How does a small protein take hold of a surface that is both greasy and charged? This site on an albumin domain from the Sumatran orangutan, Pongo abelii, poses that problem. Its helices and loops mix leucines and aromatic rings, which favor burial, with acidic and basic side chains, which need water or a polar partner.

Here is the target: RGVFRRDAHKSEVAHRFKDLGEEKFKALVLIAFAQYLQQCPFEDHVKLVNEVTEFAKTCVADESAENCDKSLHTLFGDKLCTVATLRETYGEMADCCAKQEPERNECFLQHKDDNPNLPRLVRPEVDVMCTAFHDNEETFLKKYLYEIARRHPYFYAPELLFFAVRYKAAFTECCQAADKAACLLPKLDELR

And here is the starting minibinder, 63 residues long: MESILEQVKRLLKELVKEGKISEEFAKKYESYASFPTDGKEIENASDEELLARIMAFEEYEKQ

The two are predicted to dock like this:
């Protein structure tokens, strides 16, 4: 028997992917993983985001596919618990994996490091930033979002995404300007 | 007792009922809020504070 509309959303992940679109979905997944796995390098997070995104696309294509009926919290926790270095790097957080939701996610939240010992972000020169923005806009913006999210694991994710949109808009406007620094620096200072 | 996500869902329904946001925006915002990061910075926010944050987000998205 086929899926009925009144069956509600058989796949929450498919529903959220359709609502957000791929780019916002990937950004929110990146934020979530960065806030929990604060010590993993950016490239590892890109890999995790791509894996989750491809899974979400399979659920969009067939909401009855395996694991597509699990909640976002269950899917997120299951993915976290598959990270090979979890116990080595995140010791007590790995112990949360013996629990079921909602207790597992609450356990994860209690073990996030609100004050990680990470180097302060140093703002490059404006021309360097604009070059990076032009060369690979997606990576430039996602890398910055990752660096902010891992340093502030308690920021509210929808608003952190909102910050990223404003950040992108500043570069889009100012990296075309005659005086890039005069345009960009006040806007970046305002976003702080 | 009410989680941040439950509080957000309730307020979105009120805003739609009052005609202050579209149902389309409300569904999109709920999808943003459904990811498993609960935002400790806003865990004690009042209804008024969350309403202001939702309305600011909606206005920004229109631009």
């Amino acid at each position: 028997r086929g899926v009925f509309r009144r069956d509600a959303h058989k796949s929450e992940v498919a529903h959220r992917f359709k609502d957000l679109g791929e780019e916002k979905f990937k950004a929110l997944v990146l934020i979530a993983f960065a806030q929990y796995l604060q010590q993993c390098p950016f490239e590892d997070h890109v890999k995790l985001v791509n894996e989750v995104t491809e899974f979400a696309k399979t659920c969009v294509a067939d909401e009855s596919a395996e694991n597509c009926d699990k909640s976002l919290h269950t899917l997120f926790g299951d993915k976290l618990c598959t990270v090979a270095t979890l116990r080595e790097t995140y010791g007590e957080m790995a112990d949360c994996c013996a629990k079921q939701e909602p207790e597992r996610n609450e356990c994860f939240l209690q073990h996030k490091d609100d004050n990680p010992n990470l180097p302060r972000l140093v703002r490059p020169e404006v021309d360097v930033m604009c070059t990076a923005f032009h060369d690979n806009e997606e990576t430039f913006l996602k890398k910055y979002l990752y660096e902010i999210a891992r340093r502030h694991p308690y920021f509210y994710a929808p608003e952190l995404l909102f910050f990223a949109v404003r950040y992108k808009a500043a570069f889009t406007e100012c990296c075309q300007a005659a005086d890039k620094a005069a345009c960009l620096l006040p806007k970046l200072d305002e976003l702080r | 007792m009410e989680s941040i996500l439950e509080q957000v869902k309730r307020l979105l329904k009120e805003l739609v009922k009052e005609g202050k946001i579209s149902e389309e925006f409300a569904k999109k915002y709920e999808s943003y809020a459904s990811f498993p990061t609960d935002g400790k910075e806003i865990e004690n926010a009042s209804d008024e504070e969350l309403l202001a944050r939702i309305m600011a987000f909606e206005e920004y998205e229109k631009q």

Every structure and every shift in binding that we discuss comes from computation, with nothing measured. Each variant is made from the best design so far, the template, and compared with it.

## Variant 1: Val8

We begin in the binder's first helix with p.Val8Pro, at a valine that only grazes albumin's Tyr156. The modelled interface deteriorates sharply. The binder can no longer be placed reliably, probably because proline, lacking a backbone amide hydrogen, disrupts the helix.

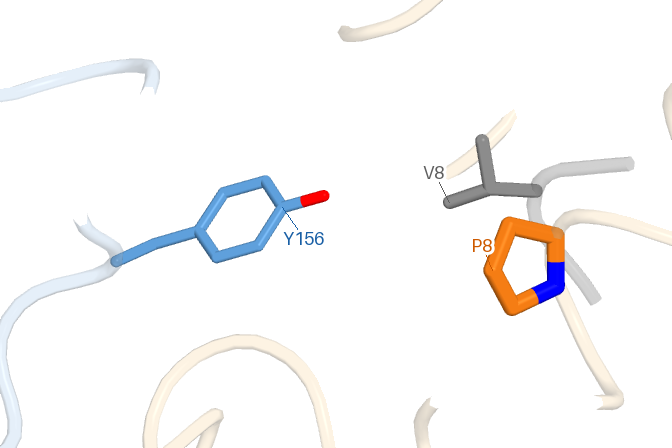
The swap p.Val8Pro, with the old side chain gray, the new one orange and albumin's Tyr156 blue. Each close-up shows one of several predicted models, with close polar atoms joined by dashes; the discussion ignores those that don't recur across predictions.

## Variant 2: Pro36

The swap p.Pro36Leu replaces a loop proline that rests on albumin's His73 and Phe76 and makes a backbone hydrogen bond to its Tyr36. Here the modelled interface deteriorates. Leucine touches albumin's Ala32, Leu72, His73 and Phe76, but that hydrogen bond goes, as do contacts from binder Thr37 and Glu41. Proline's rigidity may be organizing the loop.

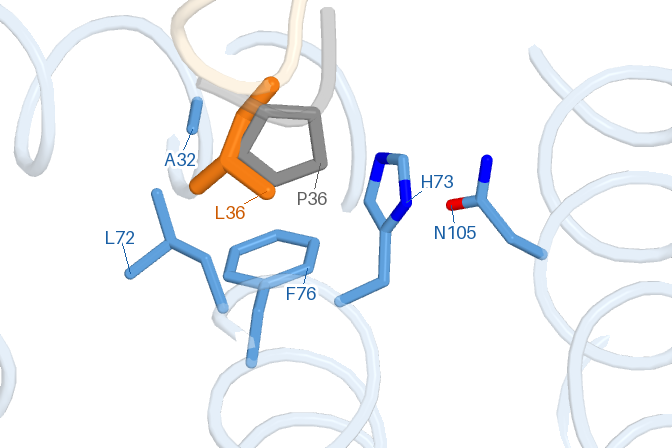
The swap p.Pro36Leu among albumin's Ala32, Leu72, His73 and Phe76.

## Variant 3: Lys40

Further along the loop, p.Lys40Leu removes a lysine that forms a salt bridge with albumin's Asp114 and meets its Tyr154 through packing and a backbone hydrogen bond. The modelled interface deteriorates, and no dependable arrangement emerges. Leucine's inability to pair with the aspartate is a likely cause.

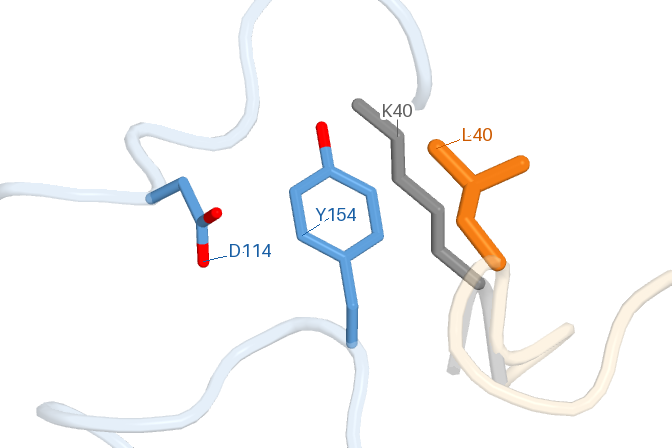
The swap p.Lys40Leu beside albumin's Asp114 and Tyr154.

## Variant 4: Val8

With p.Val8Gly we revisit the helical valine that brushes albumin's Tyr156. The result is a deterioration of the modelled interface. Glycine makes no lasting contact, although binder Tyr29 and Tyr32 gain hydrogen bonds to albumin's Tyr156 and Lys24, respectively. Glycine and proline both suit helices poorly, suggesting that this position supports the fold.

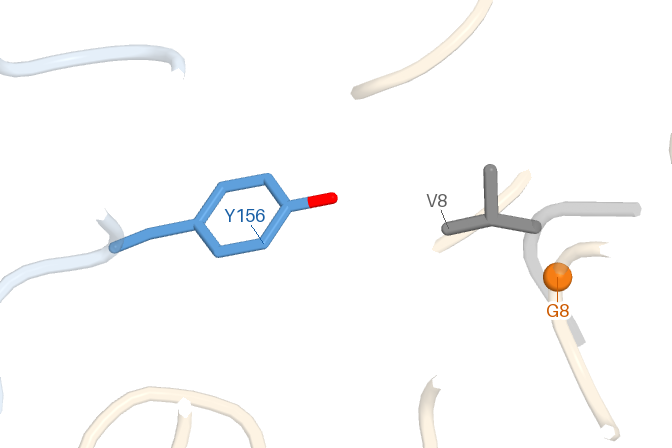
The swap p.Val8Gly near albumin's Tyr156.

## Variant 5: Glu41

Now take p.Glu41Asn. This loop glutamate pairs backbone to backbone with albumin's Tyr154, lies against its Phe155 and hydrogen-bonds to the backbone of its Tyr156. The modelled interface improves, and Asn41 enters the template.

Asparagine keeps those contacts. Binder Asp38 gains a salt bridge to albumin's Lys112 while approaching the like-charged Asp114, and binder Tyr60 leaves albumin's Val165. Perhaps shedding a negative charge lets the loop settle more comfortably.

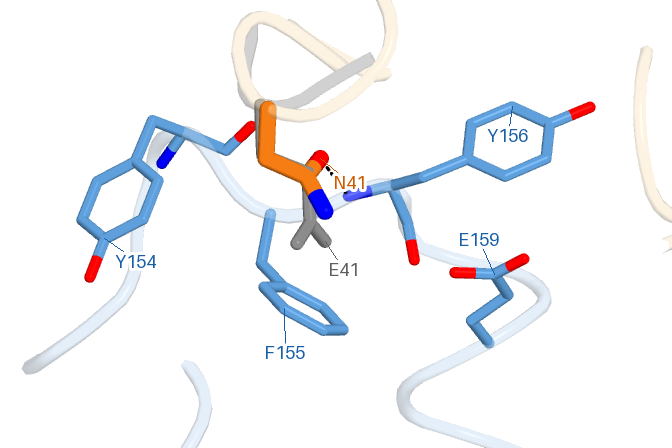
The swap p.Glu41Asn with albumin's Tyr154, Phe155, Tyr156 and Glu159.

## Variant 6: Tyr29

In the second helix, p.Tyr29Asn replaces a ring in marginal contact with albumin's Tyr156. The modelled interface deteriorates badly. The new side chain finds no steady partner, though binder Asn41 gains a hydrogen bond to albumin's Glu159. These contacts hardly explain so large a loss; the ring may brace the binder itself.

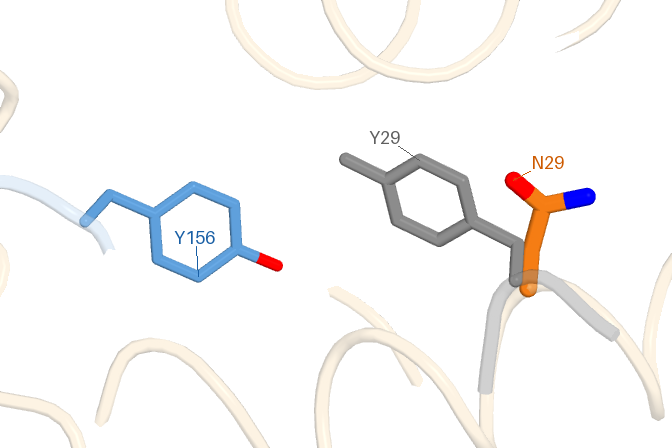
The swap p.Tyr29Asn near albumin's Tyr156.

## Variant 7: Ala33

One turn along, p.Ala33Gly changes an alanine that skims albumin's Tyr156 and Pro158. We see a steep deterioration in the modelled interface. Glycine skims the same residues and binder Tyr60 regains albumin's Val165, but binder Glu30 and Ser31 lose contacts at the target's Arg16 and Asp19 patch. A more flexible helix plausibly positions them less well.

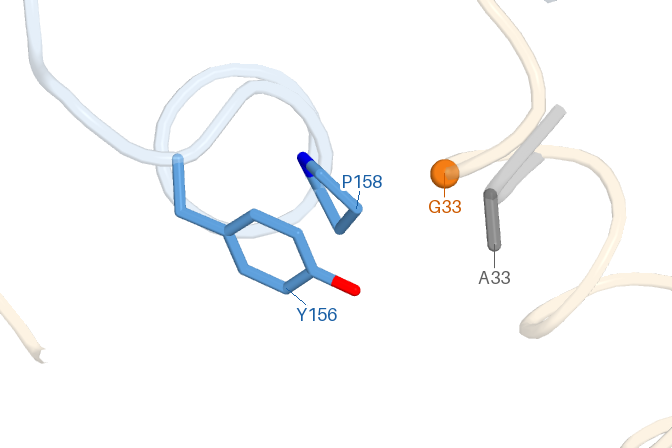
The swap p.Ala33Gly beside albumin's Tyr156 and Pro158.

## Variant 8: Pro36

The swap p.Pro36Leu returns, now on the Asn41 template, where the loop proline nestles against albumin's Tyr36, His73 and Phe76. This time the modelled interface deteriorates severely, leaving the binder's placement uncertain. Both backgrounds point toward a need for proline's constrained backbone.

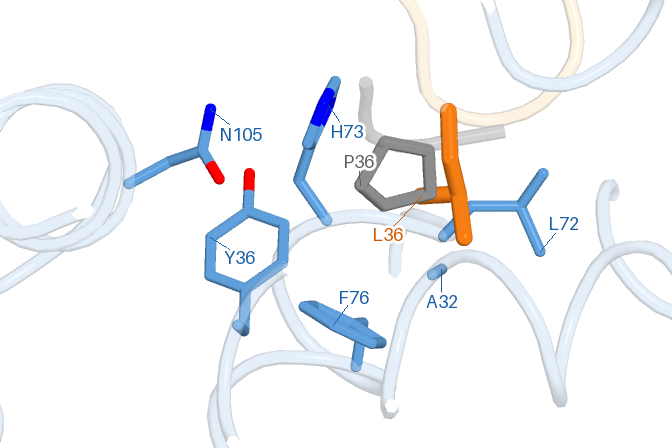
The swap p.Pro36Leu with albumin's Tyr36, Leu72, His73 and Phe76.

## Variant 9: Ile42

Next, p.Ile42Val shortens a loop residue that leans on albumin's Tyr156. The modelled interface improves, so Val42 joins Asn41 in the template. Valine keeps that contact, while binder Tyr29, Ala56 and Phe57 gain packing against albumin's Pro158, Phe162 and Leu161, respectively. A smaller branched side chain may let the neighboring helices sit closer.

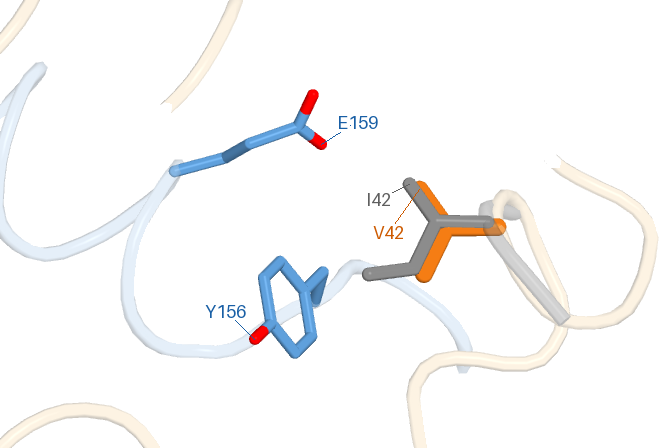
The swap p.Ile42Val beside albumin's Tyr156 and Glu159.

## Variant 10: Phe35

The swap p.Phe35Tyr adds a hydroxyl to a loop ring surrounded by albumin's Leu20, Phe25, Leu28, Val29 and Leu72. The modelled interface deteriorates greatly, with no trustworthy placement of the binder. This oily pocket probably offers the hydroxyl neither room nor a partner.

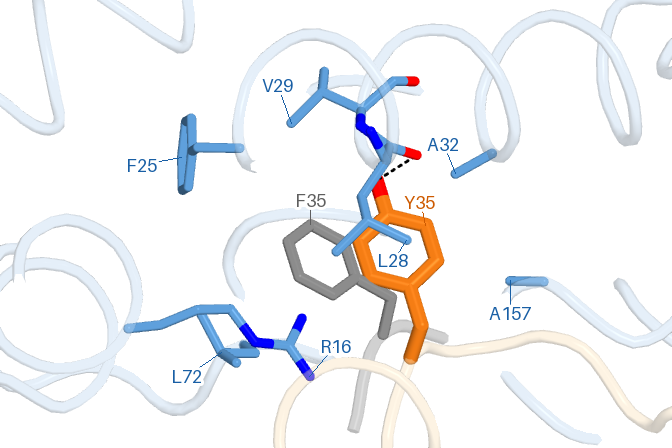
The swap p.Phe35Tyr among albumin's Phe25, Leu28, Val29 and Leu72.

## Variant 11: Ser31

Back in the second helix, p.Ser31Arg replaces a serine that hydrogen-bonds to albumin's Arg16 and Asp19 and touches its Leu20. A large deterioration of the modelled interface follows. The binding geometry becomes uncertain, but a long, positive side chain would be expected to crowd the site and repel Arg16.

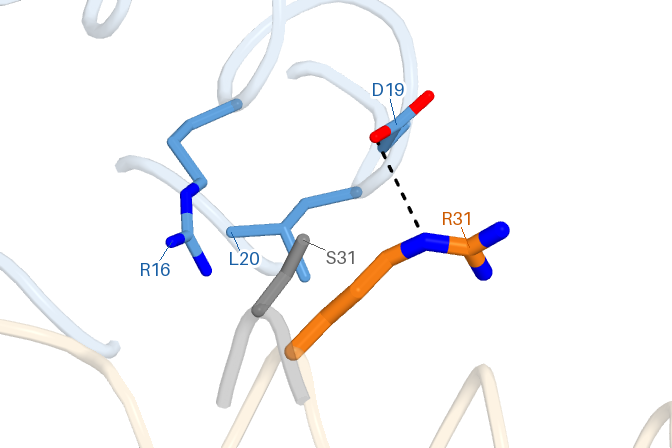
The swap p.Ser31Arg with albumin's Arg16, Asp19 and Leu20.

## Variant 12: Tyr29

Consider p.Tyr29Leu, at the second-helix tyrosine that now lies against albumin's Pro158. The modelled interface deteriorates markedly. Leucine holds no stable contact, and binder Thr37, Ala56 and Phe57 lose packing too. Since neither asparagine nor leucine substitutes, the ring's size and shape seem to matter.

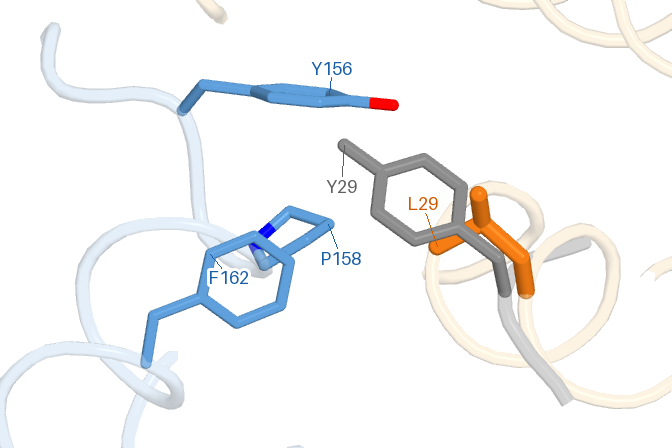
The swap p.Tyr29Leu near albumin's Tyr156, Pro158 and Phe162.

## Variant 13: Arg53

In the third helix, p.Arg53Lys exchanges an arginine that forms a salt bridge with albumin's Glu159. The modelled interface improves, and the template takes on Lys53. Lysine preserves the bridge and also packs against the glutamate, so its slimmer tip may fit better while supplying the same charge.

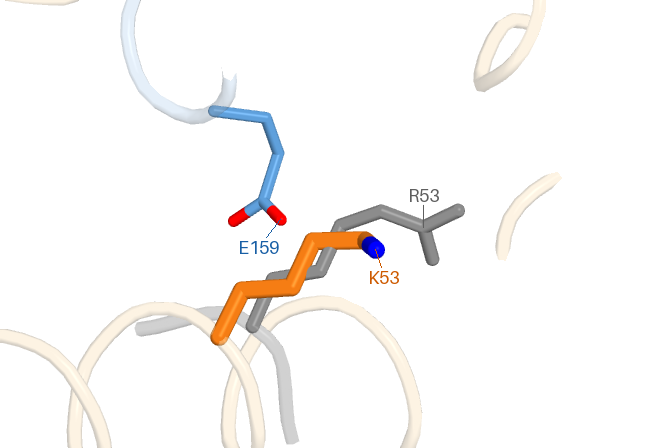
The swap p.Arg53Lys opposite albumin's Glu159.

## Variant 14: Glu30

With p.Glu30Gly, the second helix gives up a glutamate paired with albumin's Arg16. The modelled interface deteriorates heavily. Glycine has no persistent partner. Although binder Ser31 now packs against albumin's Asp19, binder Ser34 and Phe35 lose the target's Arg16 and Leu72, respectively. Lost charge and a looser helix could both contribute.

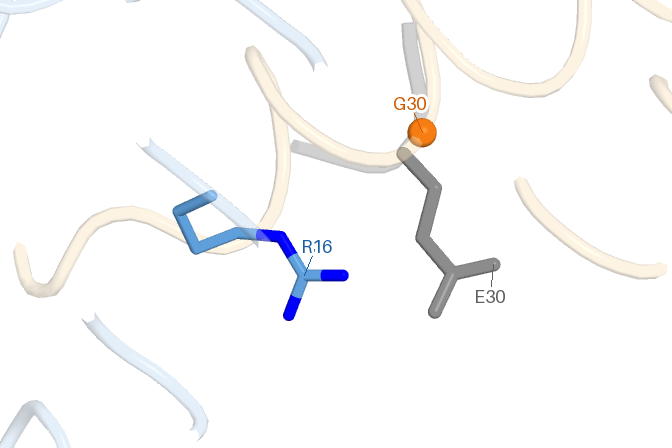
The swap p.Glu30Gly opposite albumin's Arg16.

## Variant 15: Ser34

At the end of that helix, p.Ser34Tyr enlarges a serine hydrogen-bonded to albumin's Arg16. The modelled interface deteriorates sharply. Tyrosine spreads over albumin's Glu12, Arg16 and Leu72 without that bond, and binder Phe35 loses touch with Leu72. The added ring apparently competes with its neighbor.

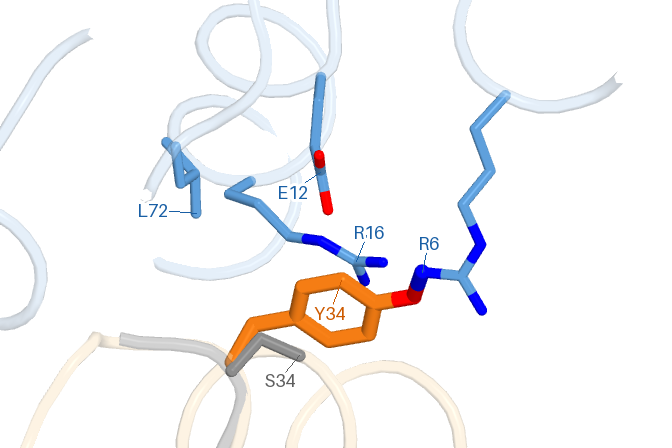
The swap p.Ser34Tyr among albumin's Glu12, Arg16 and Leu72.

## Variant 16: Phe35

The swap p.Phe35Ile puts a branched side chain where the loop's ring meets albumin's Leu20, Phe25, Leu28, Val29 and Leu72. The deterioration of the modelled interface is severe. Isoleucine reaches only Leu28, and binder Asp38 loses packing and its salt bridge to albumin's Lys112. Being hydrophobic seems insufficient without filling the pocket.

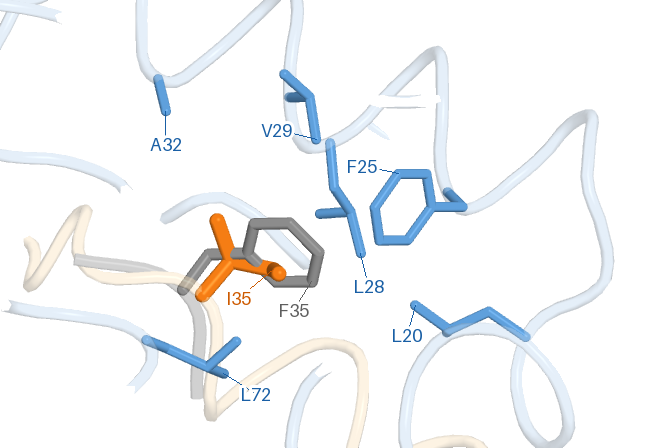
The swap p.Phe35Ile among albumin's Leu20, Phe25, Leu28, Val29 and Leu72.

## The design and its target

The best design carries p.Glu41Asn/p.Ile42Val/p.Arg53Lys. Its modelled interface is predicted with confidence and improves greatly on the start.

Its sequence is: MESILEQVKRLLKELVKEGKISEEFAKKYESYASFPTDGKNVENASDEELLAKIMAFEEYEKQ

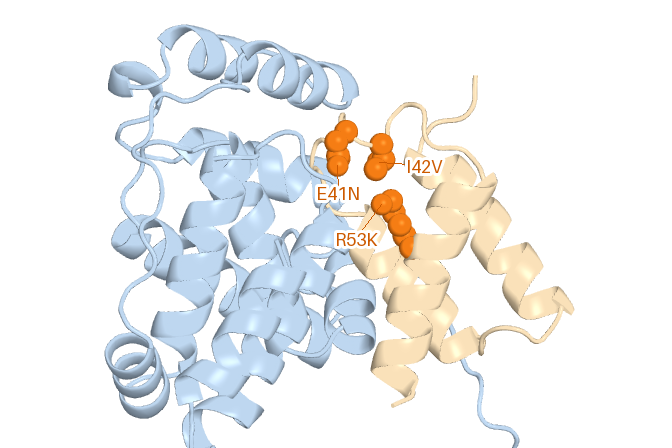
The whole final complex, with albumin pale blue, the binder pale orange and the changed side chains as orange spheres.

So what does this target want? The predictions favor phenylalanine at binder position 35 to fill the hydrophobic pocket, followed by a rigid Pro36. In the binder's second helix, they favor acidic Glu30 and small, polar Ser31 and Ser34 around albumin's Arg16, along with an aromatic Tyr29.

Along the binder's loop, they favor backbone pairing with albumin's Tyr154, a positive Lys40 facing albumin's Asp114, a neutral Asn41 and a compact Val42. At binder position 53, lysine is preferred to arginine opposite albumin's Glu159. The binder's Tyr32, Phe57 and Tyr60 supply further aromatic packing, though no swap tests them.

The predictions argue against glycine or proline at the helical positions where they are tried, bulk in place of the serines, and either a hydroxyl or a shorter side chain in the pocket. What they reward here are modest swaps that preserve a residue's existing contacts and appear to refine the fit around them.